Designing an antibody Fv against an ASCH domain-containing protein

A site that mixes acidic, basic and nonpolar side chains poses a chemical problem: a binder must cover the oily patches while compensating any charges it strips of water. The target here, an ASCH domain-containing protein from the TACK group, spreads such a site across helices and loops. All structures and binding outcomes below are predictions, with no experimental measurements behind them.

Target sequence: MKVLKFKGKYKSWIISGRKRSTIRMETSLNPGDLVYLEAGEERIGEAIIREVRELSLGEIDDDLAREDGFQSVDDLIDELISIYGDEIFNRRLKLIRFDLIGRD

Starting design: VH: QVQLVQSGAEVKKPGSSVKVSCKASGYTSILIRIEWVRQAPGQGLEWMGIIRAYQGSTDYNQRFKGRVTITADESTSTAYMELSSLRSEDTAVYYCARRDKVNGEYSALWGQGTLVTVSS VL: DIVMTQTPLSLSVTPGQPASISCRSSQSLQDPFFDIELHWYLQKPGQSPQLLIYEVSNRASGVPDRFSGSGSGTDFTLKISRVEAEDVGVYYCMQSKQKPPTFGQGTKLEIK

Folding the sequences together gives this model.
């Protein structure tokens, strides 16, 4: 079972339903995949991948950002720069939507 | 450190246009986003609009709809605000600003302001 | 648009005394998941605005601990526990929850 890893600060966001997606540079995940979620060094539980699609920075609005757990597009972009650096401006990203289905 | 340096004061006639520049300087000079805020003499602050250069997107306060155009040139790390069909009530100091939120900590950087005087 | 109403519009304070500024929004700024986007700026004479308090109660970097913010819903307060000469200027609340972001009309703080 593949493990989808997150920063530790996202644990409470994922558990509460505040964060229901993640944005990655690359992924091998497909819709329907069962994954284990991990935040920091802590297990959260199991999730089902509901959607995987390409994402351009121009598509990101406040609604997409809030689904990802961020109050605004600006907060999300600042986080993406912090994680991935300026490379995000030169390529398309992957949007991964998931549902948490079981807790550890 | 990053600074926002604006163009100098301007005197304009009614009916003309003004274009104010805002240059980001420093080692981290990528314009991620730039906002514009104005302040008429003796009055409060009024948000005008924002450009998100990485998206090529702008949002404007509808109060200025059709008169404000915000653009950016990433090769020079410069944002521009153009206000058309100027009237005397457009006399104000125009600020550019950038807000960031990193690890939950909010910060704000403001340009020094540009006085635009509209008089016949 | 969300209208932000500040009271008082002008405040004259003896040095060392406390000051309190109220800000009321025309709509609730509450959100079930996210922090309240209510901020305070100080504009000192002849200067650009500077961030003082973000998200109701968090002091920006370098802001002295005599400044504090509180509130929820539609009612917010900025307090200065002991006013100093350097605190002179105009204080603005600002909401960024709903487009367009809007400022209060400002509160001018003066020293008696």
């Amino acid at each position: 079972m593949k493990v989808l890893k997150f920063k530790g600060k996202y644990k409470s966001w994922i558990i509460s339903g505040r964060k229901r997606s993640t944005i990655r540079m690359e992924t091998s995940l497909n819709p329907g995949d069962l994954v284990y979620l991990e935040a920091g060094e802590e297990r959260i539980g199991e999730a089902i991948i509901r959607e995987v699609r390409e994402l351009s920075l121009g598509e990101i609005d406040d609604d997409l950002a809030r689904e990802d757990g961020f109050q605004s597009v600006d907060d999300l972009i600042d986080e993406l720069i912090s994680i991935y650096g300026d490379e995000i401006f030169n390529r398309r990203l992957k949007l991964i939507r998931f549902d948490l289905i079981g807790r550890d | 450190q990053v600074q926002l340096v604006q163009s100098g004061a301007e005197v304009k006639k009614p009916g003309s246009s003004v274009k104010v520049s805002c240059k980001a300087s420093g080692y981290t000079s990528i314009l991620i986003r730039i906002e514009w805020v104005r302040q008429a003499p003796g009055q409060g602050l009024e948000w005008m609009g924002i450009i998100r250069a990485y998206q090529g997107s702008t949002d404007y306060n509808q109060r200025f709809k059709g008169r404000v155009t915000i653009t950016a040139d990433e090769s020079t790390s410069t944002a521009y605000m153009e206000l058309s069909s100027l009237r005397s009530e457009d006399t104000a100091v125009y600020y550019c600003a950038r807000r960031d939120k990193v690890n939950g900590e909010y910060s704000a950087l403001w340009g020094q302001g540009t006085l635009v005087t509209v008089s016949s | 648009d969300i209208v932000m109403t500040q009271t008082p519009l002008s405040l004259s304070v003896t040095p060392g005394q406390p000051a309190s500024i109220s800000c009321r929004s025309s709509q609730s700024l509450q959100d079930p998941f996210f922090d309240i986007e209510l901020h305070w700026y100080l504009q000192k004479p002849g200067q650009s605005p500077q961030l003082l308090i973000y998200e109701v109660s968090n002091r920006a970097s370098g802001v002295p601990d005599r400044f504090s913010g509180s509130g929820s819903g539609t009612d917010f307060t900025l307090k200065i526990s002991r006013v100093e000469a350097e605190d002179v200027g105009v204080y603005y609340c600002m909401q960024s929850k709903q487009k367009p972001p809007t400022f209060g009309q400002g509160t001018k703080l003066e020293i008696k």

Binder residues are marked heavy or light, and numbering runs sequentially along each chain. Each variant is made from the working design, the best so far, which is initially the starting design.

1. How should a variant with R to N at heavy position 33 rank against the working design? Result: far below it in predicted binding. Heavy R33, in CDR-H1, rests against target D74 and forms salt bridges with D74 and D78. With asparagine, the binder cannot be placed reliably. A short, neutral side chain probably cannot stand in for arginine at these carboxylates, and heavy R33 stays.

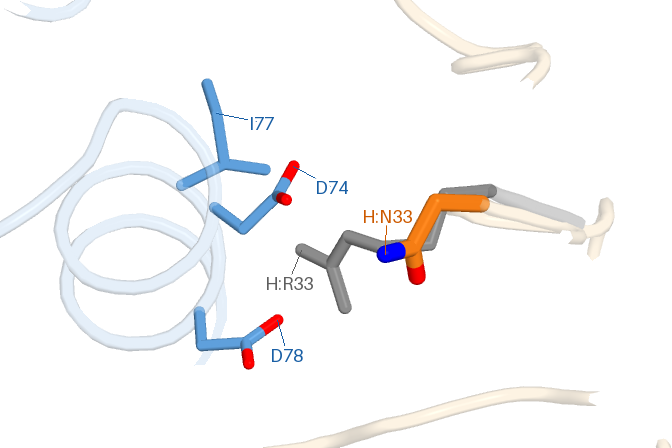
R to N at heavy position 33, overlaid on the earlier pose, with the old side chain gray, the new one orange and target D74, I77 and D78 blue. In every panel, a dashed line is a polar contact in that particular model; the discussion ignores those that don't recur across predictions.

2. What do T to A at heavy position 58, D to K at heavy 100, Q to L at light 30 and E to S at light 37 do to the complex? Result: they strengthen it in the model, and this becomes the working design. Heavy D100, in CDR-H3, sits near the like charge of target D78, whereas lysine just grazes that residue. Light S37, in CDR-L1, keeps the hydrogen bond to target Q71, and the other replaced positions make no lasting contact. Heavy Y54 and N103 gain hydrogen bonds to target D74 and K7, respectively, though some other contacts go. Removing negative charge near an acidic surface plausibly helps, but no replacement is tested alone.

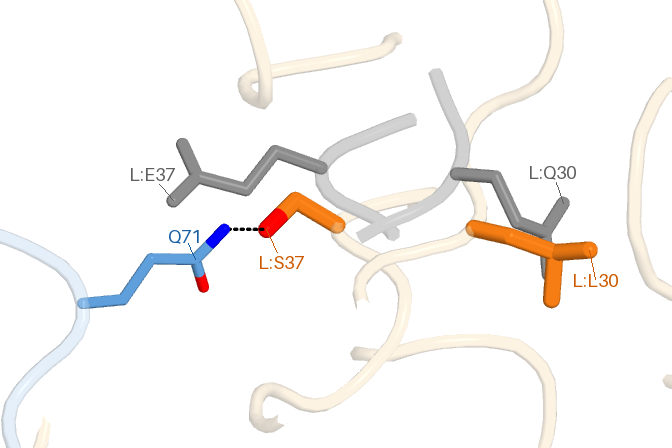
E to S at light position 37 and Q to L at light 30, with target Q71.

3. Could you say whether I to L at heavy position 30 is favorable? Result: neutral for predicted binding, and it is not kept. This CDR-H1 residue loses its packing against target F89, and heavy N103 loses its hydrogen bond to target K7. Neither contact appears essential.

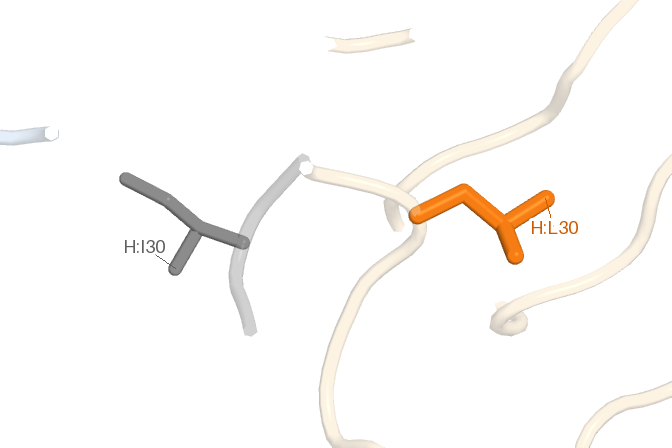
I to L at heavy position 30, with the old binder overlaid on the new pose and no target residue near enough to draw.

4. What is the verdict on the heavy replacements R to L at position 33, K to P at 100, N to L at 103 and G to S at 104? Result: unfavorable, with much weaker predicted binding, so none is kept. No dependable pose emerges. The variant removes the arginine that pairs with target D74 and D78, along with CDR-H3 residues that hydrogen-bond to target K7 and brush D78 and K9. Given variant 1, losing heavy R33 may be enough, although proline could also distort the loop.

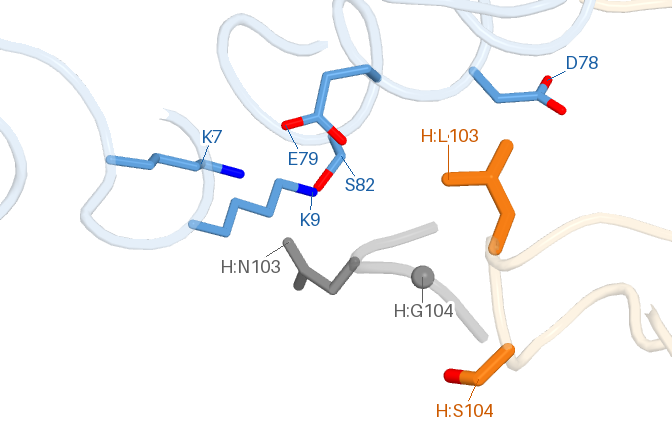
N to L at heavy position 103 and G to S at heavy 104, overlaid on the earlier pose, with target K7, K9, D78, E79 and S82.

5. Where does a variant rank with R to Y at heavy position 52, K to R at heavy 100, D to Y at light 35 and S to L at light 37? Result: far below the working design in predicted binding, and it is set aside. Its placement is too uncertain to describe new contacts. Tyrosine cannot reproduce the salt bridge from heavy R52, in CDR-H2, to target D74, and leucine lacks the hydroxyl that light S37 offers target Q71. Those losses seem likelier causes than the faint contacts at the other positions.

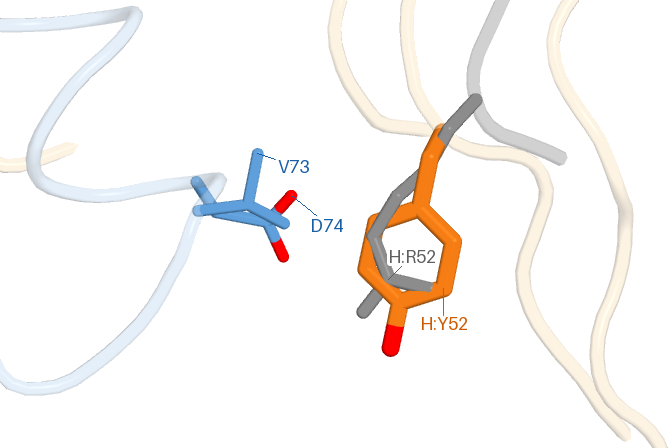
R to Y at heavy position 52, overlaid on the earlier pose, with target V73 and D74.

6. What does R to K at heavy position 33 do to the strength of the complex? Result: it is predicted to weaken it, so arginine stays. Lysine keeps the salt bridge to target D78 and hydrogen-bonds to the backbone of target D74, but no longer pairs with that residue's charge. New CDR-H3 contacts with target D78 and E79 do not compensate. Arginine's broad guanidinium group seems to span the aspartates better than a single amine does.

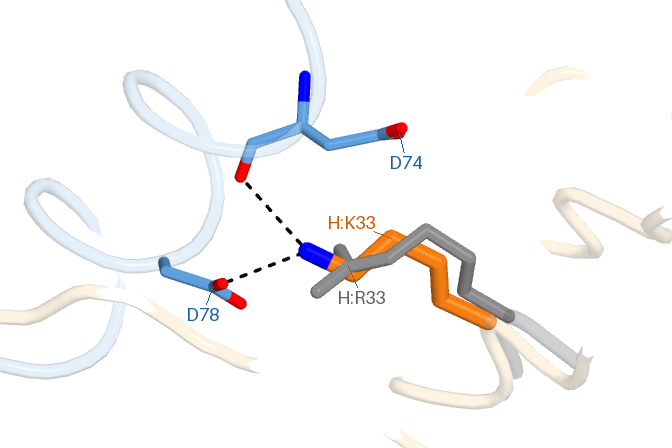
R to K at heavy position 33, with target D74 and D78.

7. Is R to L at heavy position 52 a favorable change? Result: no, strongly unfavorable for predicted binding, and it is dropped. The salt bridge to target D74 disappears and the binder shifts, leaving leucine skimming target L57, G58 and I60. Heavy R98 picks up target D74, but heavy R33 loses target D78, and heavy Y54 loses its contacts with target D74 and I77. Heavy R52 apparently helps hold its neighbors in register.

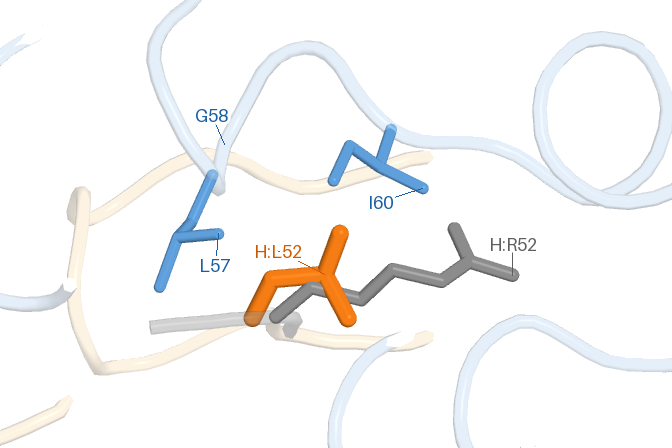
R to L at heavy position 52, with the old binder overlaid on the new pose beside target L57, G58 and I60.

8. What is the verdict on S to R at heavy position 29, Y to T at heavy 54, R to G at heavy 99 and F to H at light 34? Result: unfavorable, with weaker computed binding, so the working design stands. Light F34, in CDR-L1, lies against target R18, R66, G69, F70 and Q71, of which histidine retains only Q71. Heavy T54 meets target L57 but lacks tyrosine's hydrogen bond to target D74 and packing against I77. Heavy positions 29 and 99 remain marginal. Losing the large aromatic surfaces probably matters, though their shares cannot be separated.

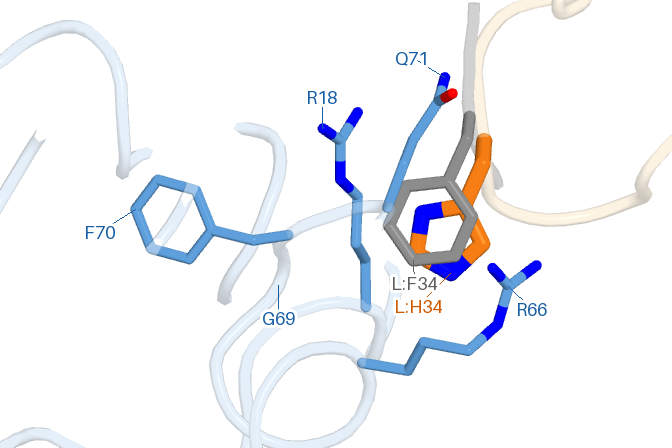
F to H at light position 34, with target R18, R66, G69, F70 and Q71.

9. How should K to H at heavy position 101 be ranked? Result: about level with the working design in predicted binding, and it is not adopted. Both residues at this CDR-H3 position rest against target D75 and hydrogen-bond through their backbone to target D78. Histidine adds a hydrogen bond to target D75, while gains and losses elsewhere seem to leave no net benefit.

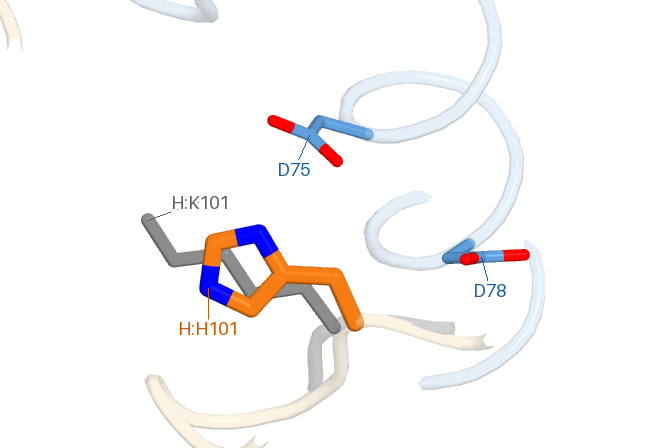
K to H at heavy position 101, with target D75 and D78.

10. What happens to the complex with I to L at heavy position 30, L to G at heavy 31, K to L at heavy 100 and S to E at light 37? Result: it weakens in the model, and the variant is discarded. Contacts at the replaced heavy positions hardly change. Light E37 loses serine's hydrogen bond to target Q71 and brings negative charge near target D75. Repulsion may outweigh a salt bridge gained between heavy K101 and target D75, though glycine could also loosen CDR-H1.

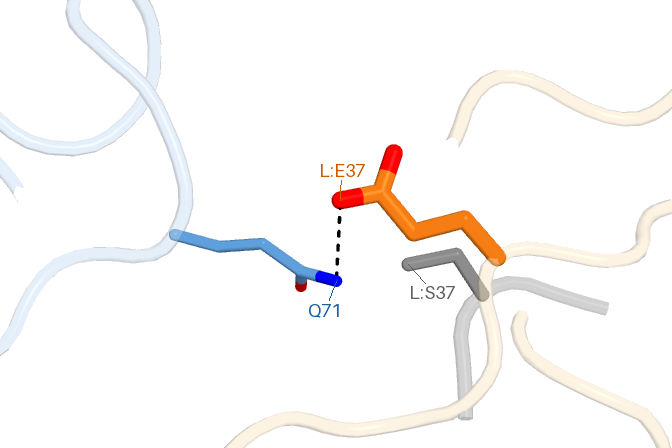
S to E at light position 37, with target Q71.

11. Would you call F to Y at light position 33 favorable? Result: neutral for expected binding, so phenylalanine remains. Either CDR-L1 residue lies against target R18 and hydrogen-bonds to it through the binder's backbone. The added hydroxyl finds no new partner.

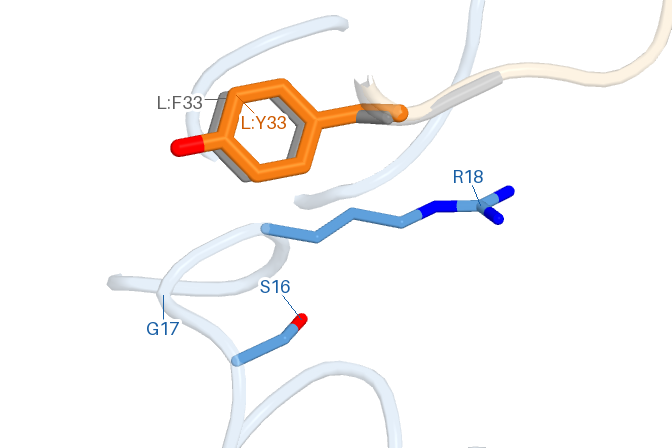
F to Y at light position 33, with target S16, G17 and R18.

12. What is the verdict on K to R at heavy position 101? Result: favorable, with stronger predicted binding, and it enters the working design. Arginine turns packing against target D75 into a salt bridge and preserves the backbone hydrogen bond to target D78. Heavy I32 regains contact with target I81, while heavy N103 releases target K7. Lysine also makes this bridge in the starting design and variant 10, so arginine's advantage may lie in reach and geometry.

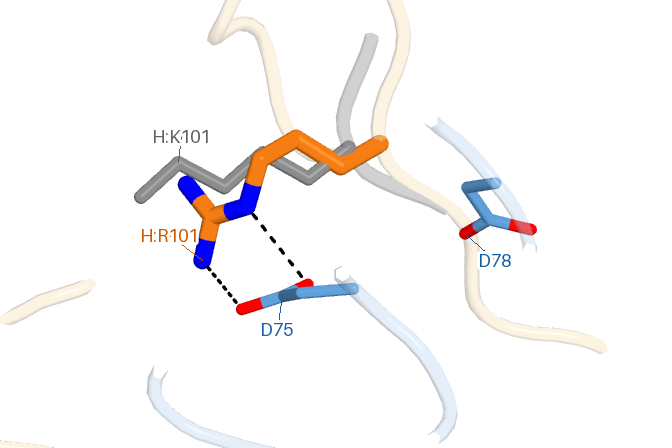
K to R at heavy position 101, with target D75 and D78.

13. Where should a variant rank with R to N at heavy position 52, F to D at light 34, S to N at light 37 and E to H at light 55? Result: far below the working design in predicted binding, and nothing carries forward. No trustworthy pose is found. It removes both an arginine paired with target D74 and the ring lying against target R18, R66 and their neighbors, and alters other residues facing target Q71. Variants 7 and 8 suggest that the arginine and the ring are the main losses.

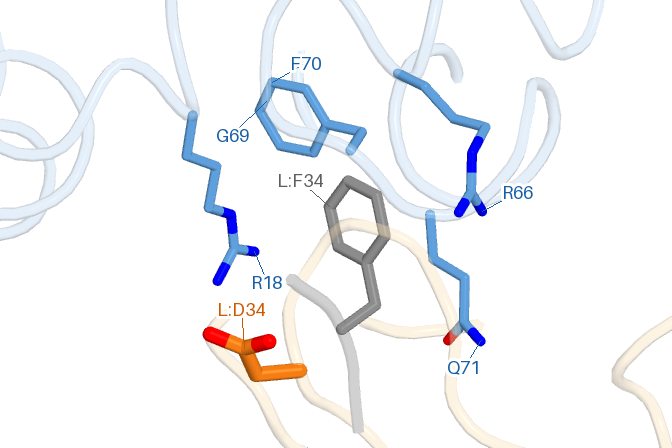
F to D at light position 34, overlaid on the earlier pose, with target R18, R66, G69, F70 and Q71.

14. What do the heavy replacements I to L at position 30, Q to I at 55, S to K at 57 and S to K at 107 do to the complex? Result: they are predicted to strengthen it, and all join the working design. Heavy Q55, in CDR-H2, only brushes target I60 and V73, whereas isoleucine settles against target L57 and G58. Heavy position 30 moves from target D86 to F89, though that replacement alone is neutral in variant 3. Light F33 gains contact with target G17, and heavy Y54 loses its hydrogen bond to target D74. The lysines have no stable partners but may complement the site's acidity from a distance. Better nonpolar packing and added charge are both plausible causes.

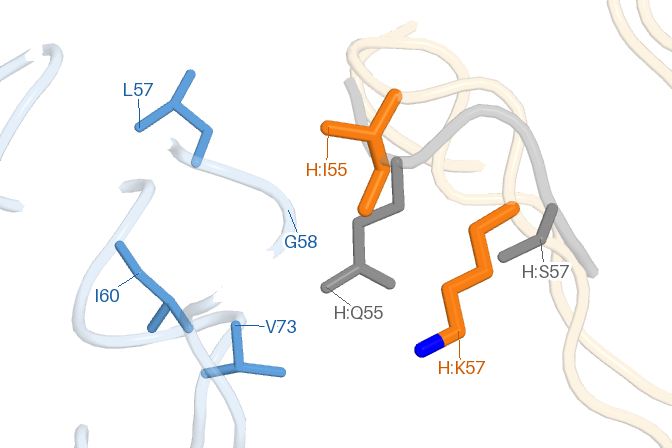
Q to I at heavy position 55 and S to K at heavy 57, with target L57, G58, I60 and V73.

15. Could you say whether D to P at light position 35 is favorable? Result: neither helpful nor harmful to predicted binding, and aspartate stays. This CDR-L1 position hydrogen-bonds to target Q71 through its own backbone. Proline preserves that bond, which probably explains the tolerance.

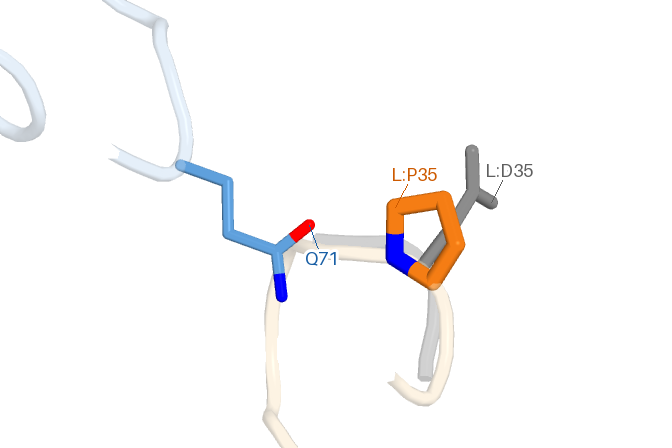
D to P at light position 35, with target Q71.

The best design is variant 14, which also carries the replacements of variants 2 and 12. Its predicted binding is far better than the starting design's, and its interface is modelled with confidence.

Final design: VH: QVQLVQSGAEVKKPGSSVKVSCKASGYTSLLIRIEWVRQAPGQGLEWMGIIRAYIGKADYNQRFKGRVTITADESTSTAYMELSSLRSEDTAVYYCARRKRVNGEYKALWGQGTLVTVSS VL: DIVMTQTPLSLSVTPGQPASISCRSSQSLLDPFFDISLHWYLQKPGQSPQLLIYEVSNRASGVPDRFSGSGSGTDFTLKISRVEAEDVGVYYCMQSKQKPPTFGQGTKLEIK

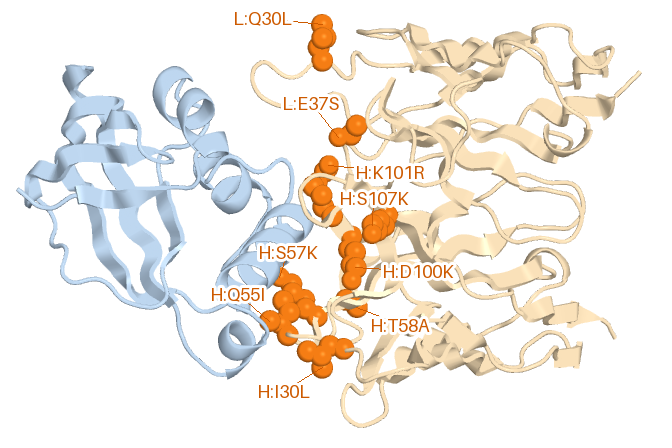
The final complex, with the target pale blue, the binder pale orange and side chains that differ from the start as orange spheres.

For this target, the predictions favor arginines facing the acidic helix: heavy R33 at target D74 and D78, heavy R52 at target D74, and heavy R101 at target D75. Beside them, the favored design places nonpolar and aromatic side chains at heavy positions 30, 32, 54 and 55, covering target L57, G58, I77, I81 and F89, though their individual importance is less certain. Light F34 supplies a ring against target R18, R66 and the loop from G69 to Q71, light D31 pairs with target R66, and small, polar light S37 bonds to target Q71. Light position 33 accepts phenylalanine or tyrosine, and light 35 aspartate or proline.

The predictions argue most clearly against replacing heavy R52 or heavy R33, where even lysine falls short. Less directly, they disfavor shrinking the aromatic side chains at heavy 54 and light 34, or placing acidic ones at heavy 100 and light 37, close to the target's own aspartates.